Side-chain changes in a minibinder against a molybdopterin converting factor subunit

The target was the small subunit of molybdopterin converting factor from Halobacteria, or possibly one domain of it. The modelled site lay across its strands and the neighbouring loops and helices, where nonpolar side chains were bordered by charged ones.

Target sequence: MQLECVFFGPFREAVGRKTVPHETDAATIGELLLELEADYPSLAGELVAGDGAELAGDTVVTIDRRHVTQLDGLETRLTDDIVVRLVPSVYGG

Starting minibinder, 65 residues: SIPMRMLNAKTFSEFDRLAAELKRVATLGQLKRIAAGLLDGPDDGFLAMMAIIAVFEFIKAKEHQ

Here is the predicted structure of the unmutated complex.
């Protein structure tokens, strides 16, 4: 399955580019996020927490401009040719 | 517009006041359009990320069970 990952702010810096075409066999967004953490060690612990049971902090993950919390959370199923946007939790000062 | 003023806020207090105003006056449909515009837009700085987070929290609040 082919999809596009778009990384915001600190995530973009950790990965080195904003938009990454990505091929995956992941069935759910939760599986994809774990795969991205494995593919980019600089993201480790930044996308999911609780052994993959929940999103890390206030991280926003969208599929087709909908936050996964409006869908089935980390169990939301992936489809071909989607755009996944990842927006980090920012610690405001 | 309120979202543009949030992206140009000089202080976090100004940002928070604008976010509170947006929460008070915006409809669910307006919030969804604002979220889409922020996600599609070229601005991914700190204020833009804060605005995205805030707008999705407001959407969640209006859609709550």

Every structure and effect reported here came from a computed prediction, not a measurement.

The starting design, the first lead, met the target with L39 and D40 on helix 3, D44 in the following loop, and F46, M49, I52, F56 and I59 on helix 4.

Trial 1 made the change L39M, and predicted affinity decreased. The leucine had rested against target T62, R65 and R85, whereas the methionine variant could not be placed reliably. A longer, more flexible chain may have fitted this spot less well.

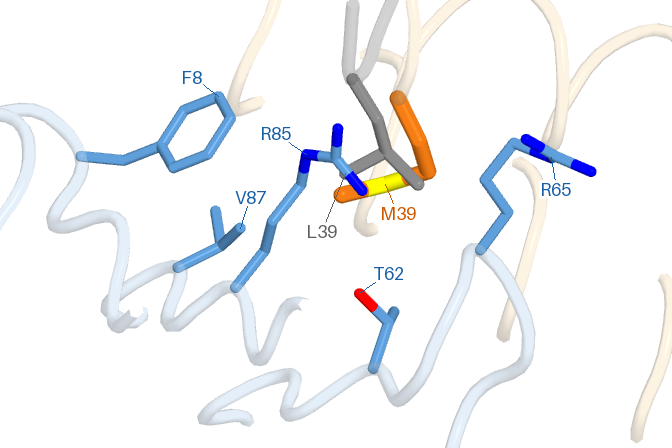
L39M is shown with the old side chain in gray, the new one in orange, and target F8, T62, R65, R85 and V87 in blue. Throughout, dashed lines are the polar contacts of just the one model drawn; the text goes by what most predictions agree on, which may be fewer bonds.

In trial 2, F12Y on helix 2 left predicted affinity about the same. The phenylalanine had no consistent partner, and although the tyrosine reached target Y91, that contact brought no evident benefit.

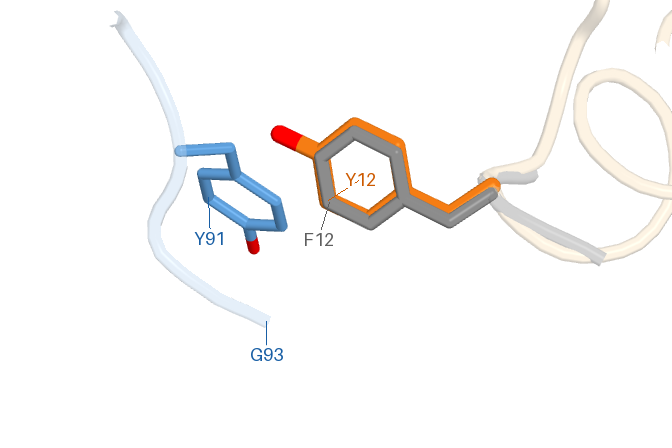
F12Y is shown beside target Y91 and G93.

Trial 3, L39K, was predicted to destabilize the complex greatly. No dependable binding arrangement emerged, plausibly because lysine put a positive charge where leucine had lain against target R65 and R85.

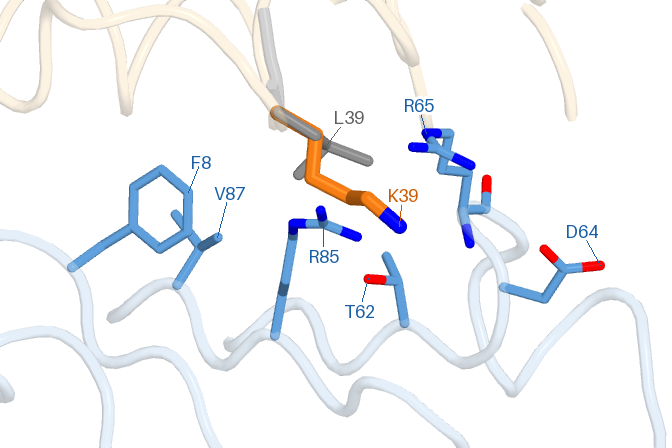
L39K is overlaid on the earlier pose, near target T62, R65 and R85.

Trial 4 combined M49Y/F56S on helix 4, and predicted affinity decreased sharply. M49 had nestled among target F8, G9, P10, V87, P88 and V90, while F56 had covered target V60, T62 and H67. The variant's placement was uncertain. Tyrosine may have crowded the first patch and serine exposed the second, but their effects could not be separated.

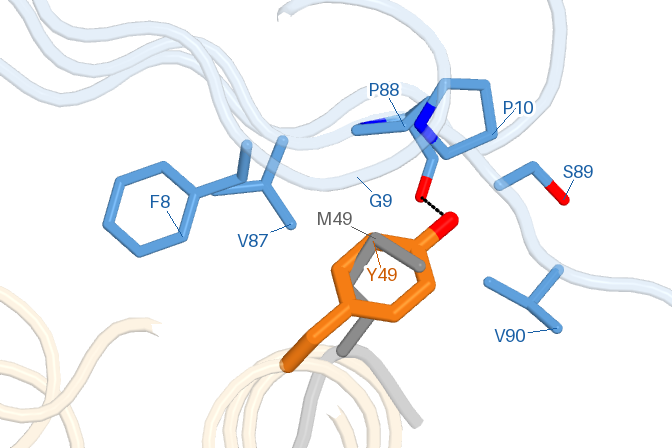
M49Y is shown among target F8, G9, P10, V87, P88 and V90.

Trial 5 tested F56A alone and gave a large decrease in predicted affinity. Without the ring against target V60, T62 and H67, the binder had no well-defined position, suggesting that a methyl group was too small to cover this surface.

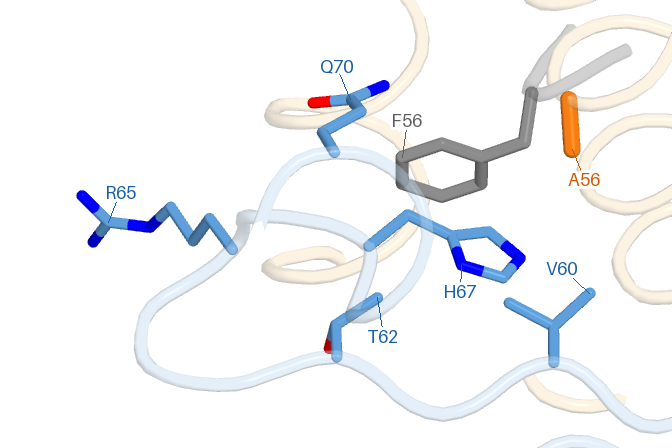
F56A is shown with target V60, T62, H67 and Q70.

With D40E on helix 3, trial 6 left the predicted stability of the complex essentially unchanged. Aspartate had formed salt bridges with target R65 and R85. Glutamate kept only the bridge to R65, while binder A36 gained contact with that arginine, perhaps offsetting the loss.

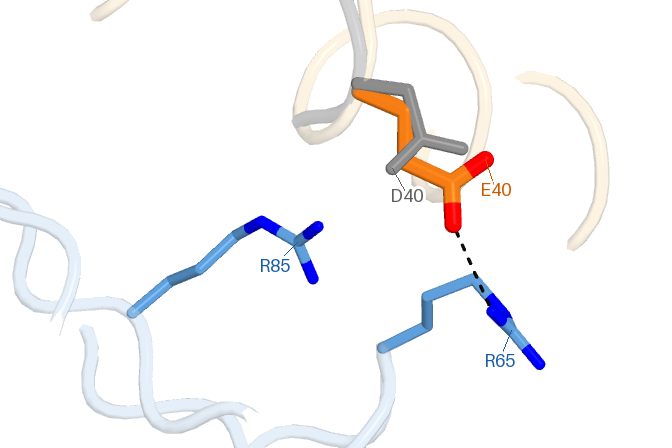
D40E is shown with target R65 and R85.

Trial 7 introduced L39F, which was predicted to destabilize the complex strongly. The variant had no reliable fit. Since phenylalanine is also nonpolar, the space beside target T62, R65 and R85 appeared to select for size and shape as well.

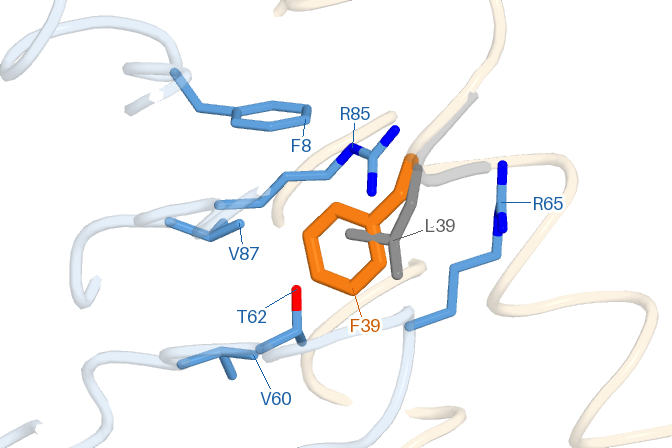
L39F is overlaid on the earlier pose, near target T62, R65 and R85.

In trial 8, L39D/F56L greatly decreased predicted affinity, and the binder's position became uncertain. Aspartate might have complemented target R65 and R85, but it removed nonpolar surface, while leucine offered less area than phenylalanine to target V60, T62 and H67. Either change could have been responsible. The starting design remained the current lead.

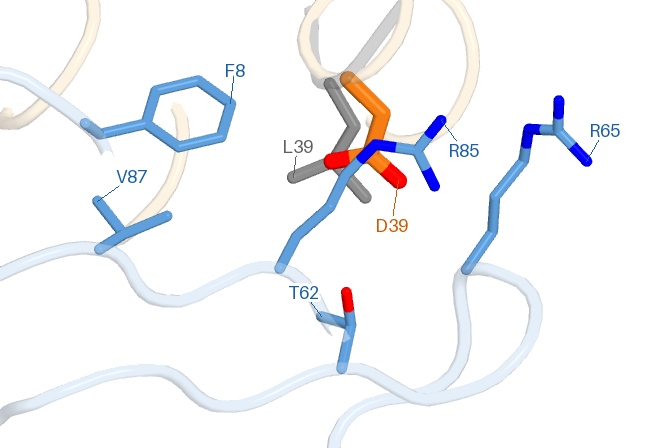
L39D is overlaid on the earlier pose, near target T62, R65 and R85.

Trial 9 paired F12R/K60Y, and predicted affinity increased greatly. Neither original residue had engaged the target consistently. Now binder R12 on helix 2 lay against target Y91, and Y60 on helix 4 against target T69, while binder D44 gained a hydrogen bond to the backbone of target G9. Arginine can interact favorably with an aromatic ring, but neither change was tested alone. Both were carried forward in the current lead.

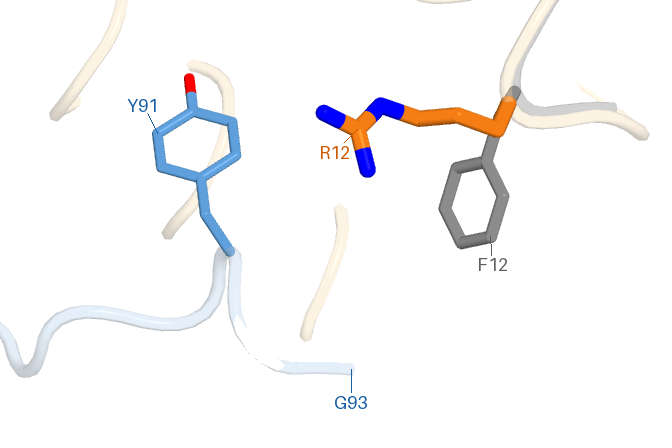
F12R is shown beside target Y91 and G93.

Trial 10 applied S13K/Y60E, with little effect on predicted affinity. Position 13 on helix 2 had no lasting target contact with either residue. E60 only grazed target T69, and binder I59 lost contact with target Q70. This tolerance suggested that the tyrosine's packing was dispensable, unless K13 compensated. The current lead was retained.

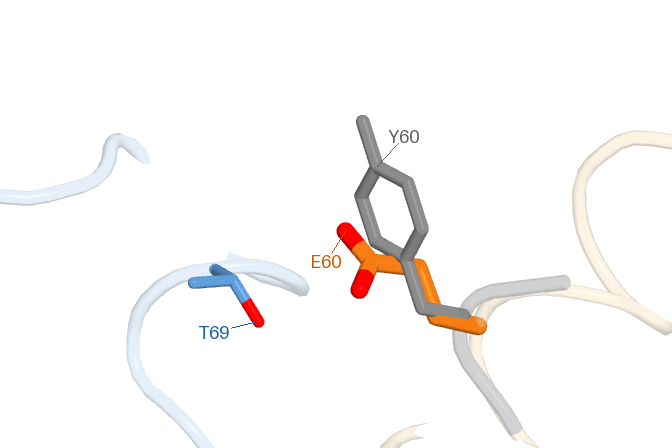
Y60E is shown with target T69.

Trial 11 repeated L39K in the current lead, and predicted affinity decreased steeply. Here L39 had both touched target T62, R65 and R85 and hydrogen-bonded to R85 through its backbone. The lysine variant again lacked a reliable placement, so the contacts gained elsewhere apparently could not make up for it.

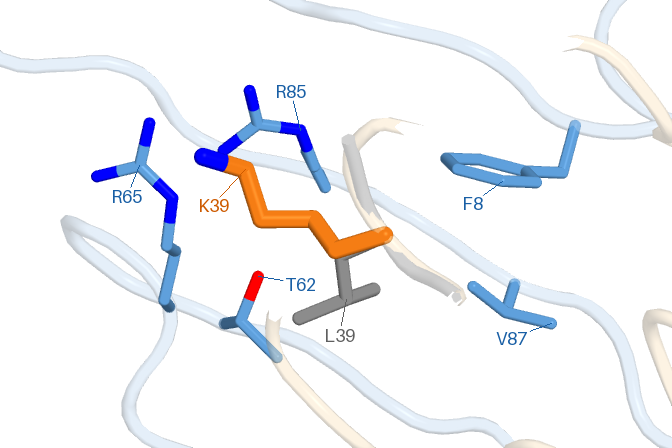
L39K is overlaid on the current lead's pose, near target T62, R65 and R85.

M49F, in trial 12, was predicted to destabilize the complex. The ring touched the same target residues as methionine, around F8 and V87, but binder I52 lost its contact with target F8. The rigid ring may have disturbed neighbouring packing that the flexible methionine allowed.

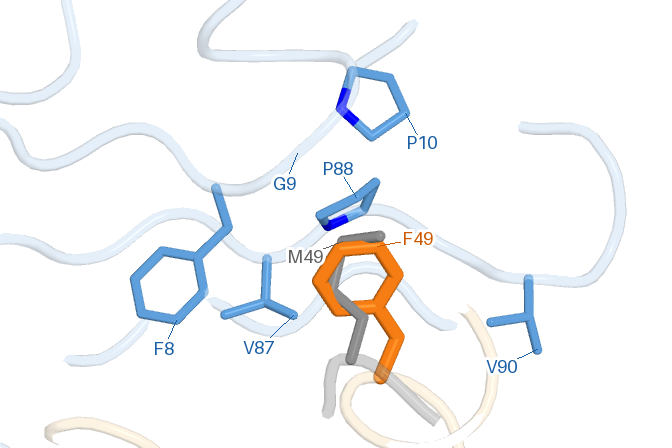
M49F is shown among target F8, G9, P10, V87, P88 and V90.

Trial 13 altered the binder's loop with P42K/D44L, and a large decrease in predicted affinity followed. P42 had only brushed target K18, but D44 had contacted target F8, hydrogen-bonded to the G9 backbone and formed a salt bridge with target R12. The variant could not be positioned with confidence. Leucine's side chain could supply neither polar interaction, and lysine may have loosened the loop or repelled target K18, so the cause remained unresolved.

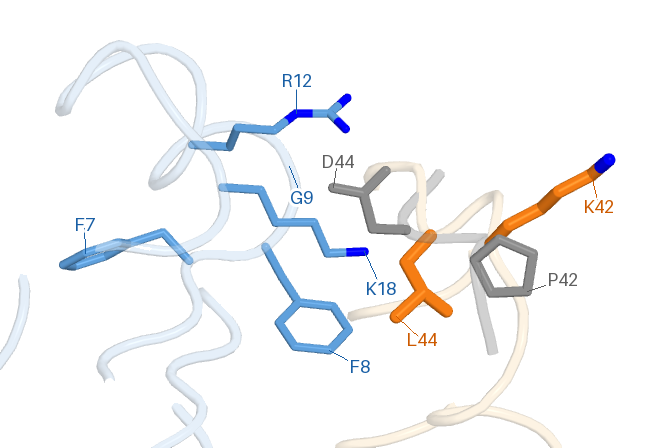
P42K/D44L is overlaid on the earlier pose, near target F8, G9, R12 and K18.

Trial 14, M49Q/H64N on helix 4, was predicted to destabilize the complex severely. Glutamine still met target V87, P88 and V90 but no longer reached F8, G9 or P10. Position 64 had no regular partner before or after, making the polar residue at 49 the likelier cause, although it was not tested alone.

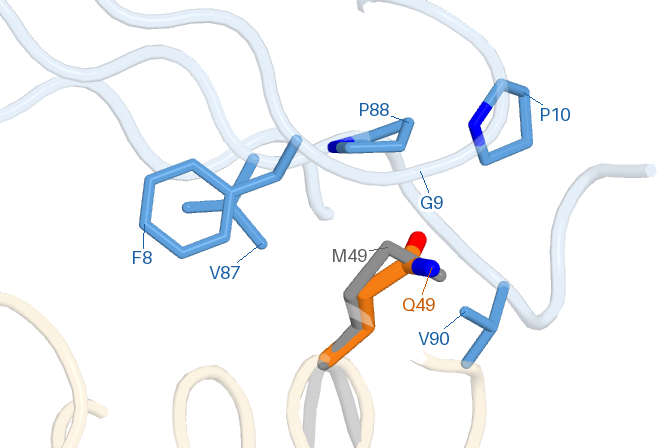
M49Q is shown among target F8, G9, P10, V87, P88 and V90.

In trial 15, the loop change D44E decreased predicted affinity. Glutamate kept the contact with target F8 and the salt bridge to target R12, and added a bridge to K18. However, the hydrogen bond to target G9 disappeared, as did the contact between binder I52 and target F8. The shorter aspartate's geometry seemed to matter more than an extra charge pair.

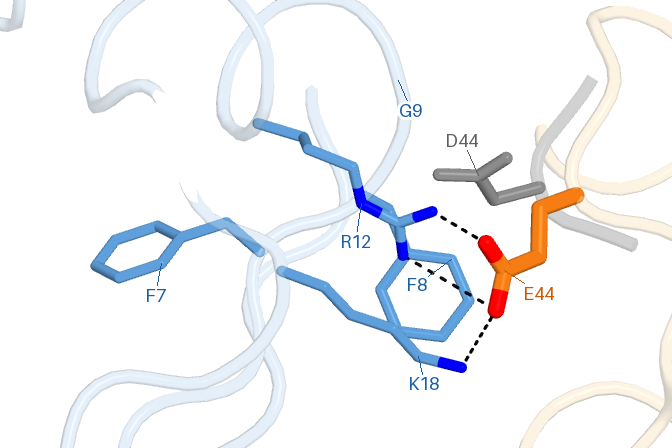
D44E is shown with target F8, G9, R12 and K18.

Trial 16 made the change F46L on helix 4, which was predicted to stabilize the complex. Both residues lay against target V90, so the contacts did not explain the gain, though the smaller leucine may have fitted more easily. This variant became the current lead.

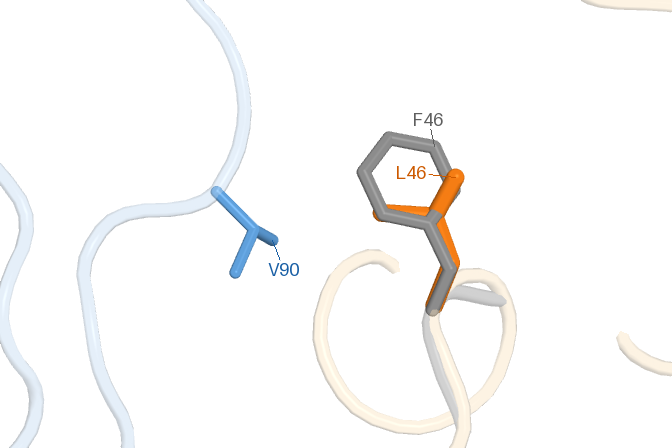
F46L is shown beside target V90.

In trial 17, L47N on helix 4 increased predicted affinity. Neither residue made a persistent contact with the target, so any explanation, such as an effect on the binder's own conformation, remained speculative. The change was kept.

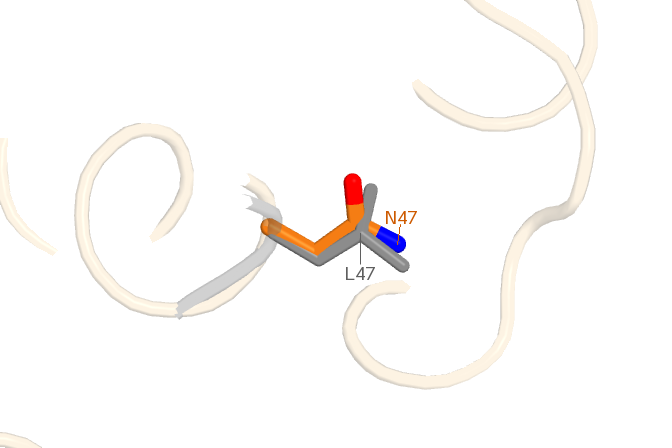
L47N is shown with no target residue close enough to be drawn.

The best design overall carried F12R/F46L/L47N/K60Y. Its interface was modelled with confidence, and its predicted affinity was far above that of the start.

Final sequence: SIPMRMLNAKTRSEFDRLAAELKRVATLGQLKRIAAGLLDGPDDGLNAMMAIIAVFEFIYAKEHQ

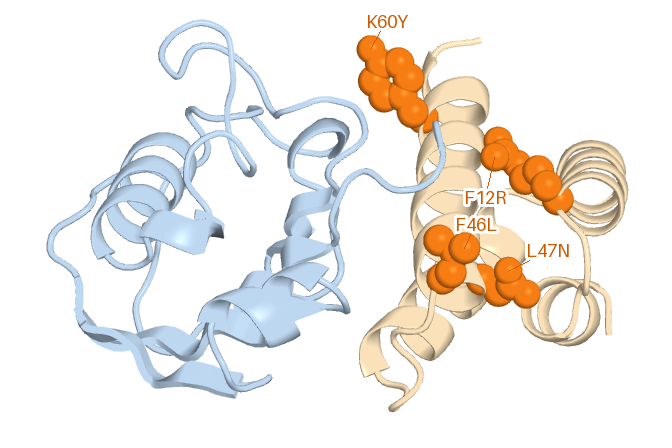
The final complex is shown with the target in pale blue, the binder in pale orange and the side chains that differ from the start as orange spheres.

Taken together, the predictions favored an interface built on three nonpolar binder residues: leucine at 39 against target T62, R65 and R85, flexible methionine at 49 in the patch around target F8 and V87, and phenylalanine at 56 over target V60, T62 and H67. Beside these, they favored acidic residues facing the target's arginines. Position 40 accepted aspartate or glutamate, whereas position 44 preferred aspartate, which reached both target R12 and the G9 backbone.

At the margins, the predictions favored leucine at binder position 46, asparagine at 47, and arginine at 12 together with tyrosine at 60, although that tyrosine appeared replaceable. They disfavored lysine, phenylalanine or methionine at 39, a small residue at 56, an aromatic or probably a polar residue at 49, and loop changes that gave up the hydrogen bond from D44.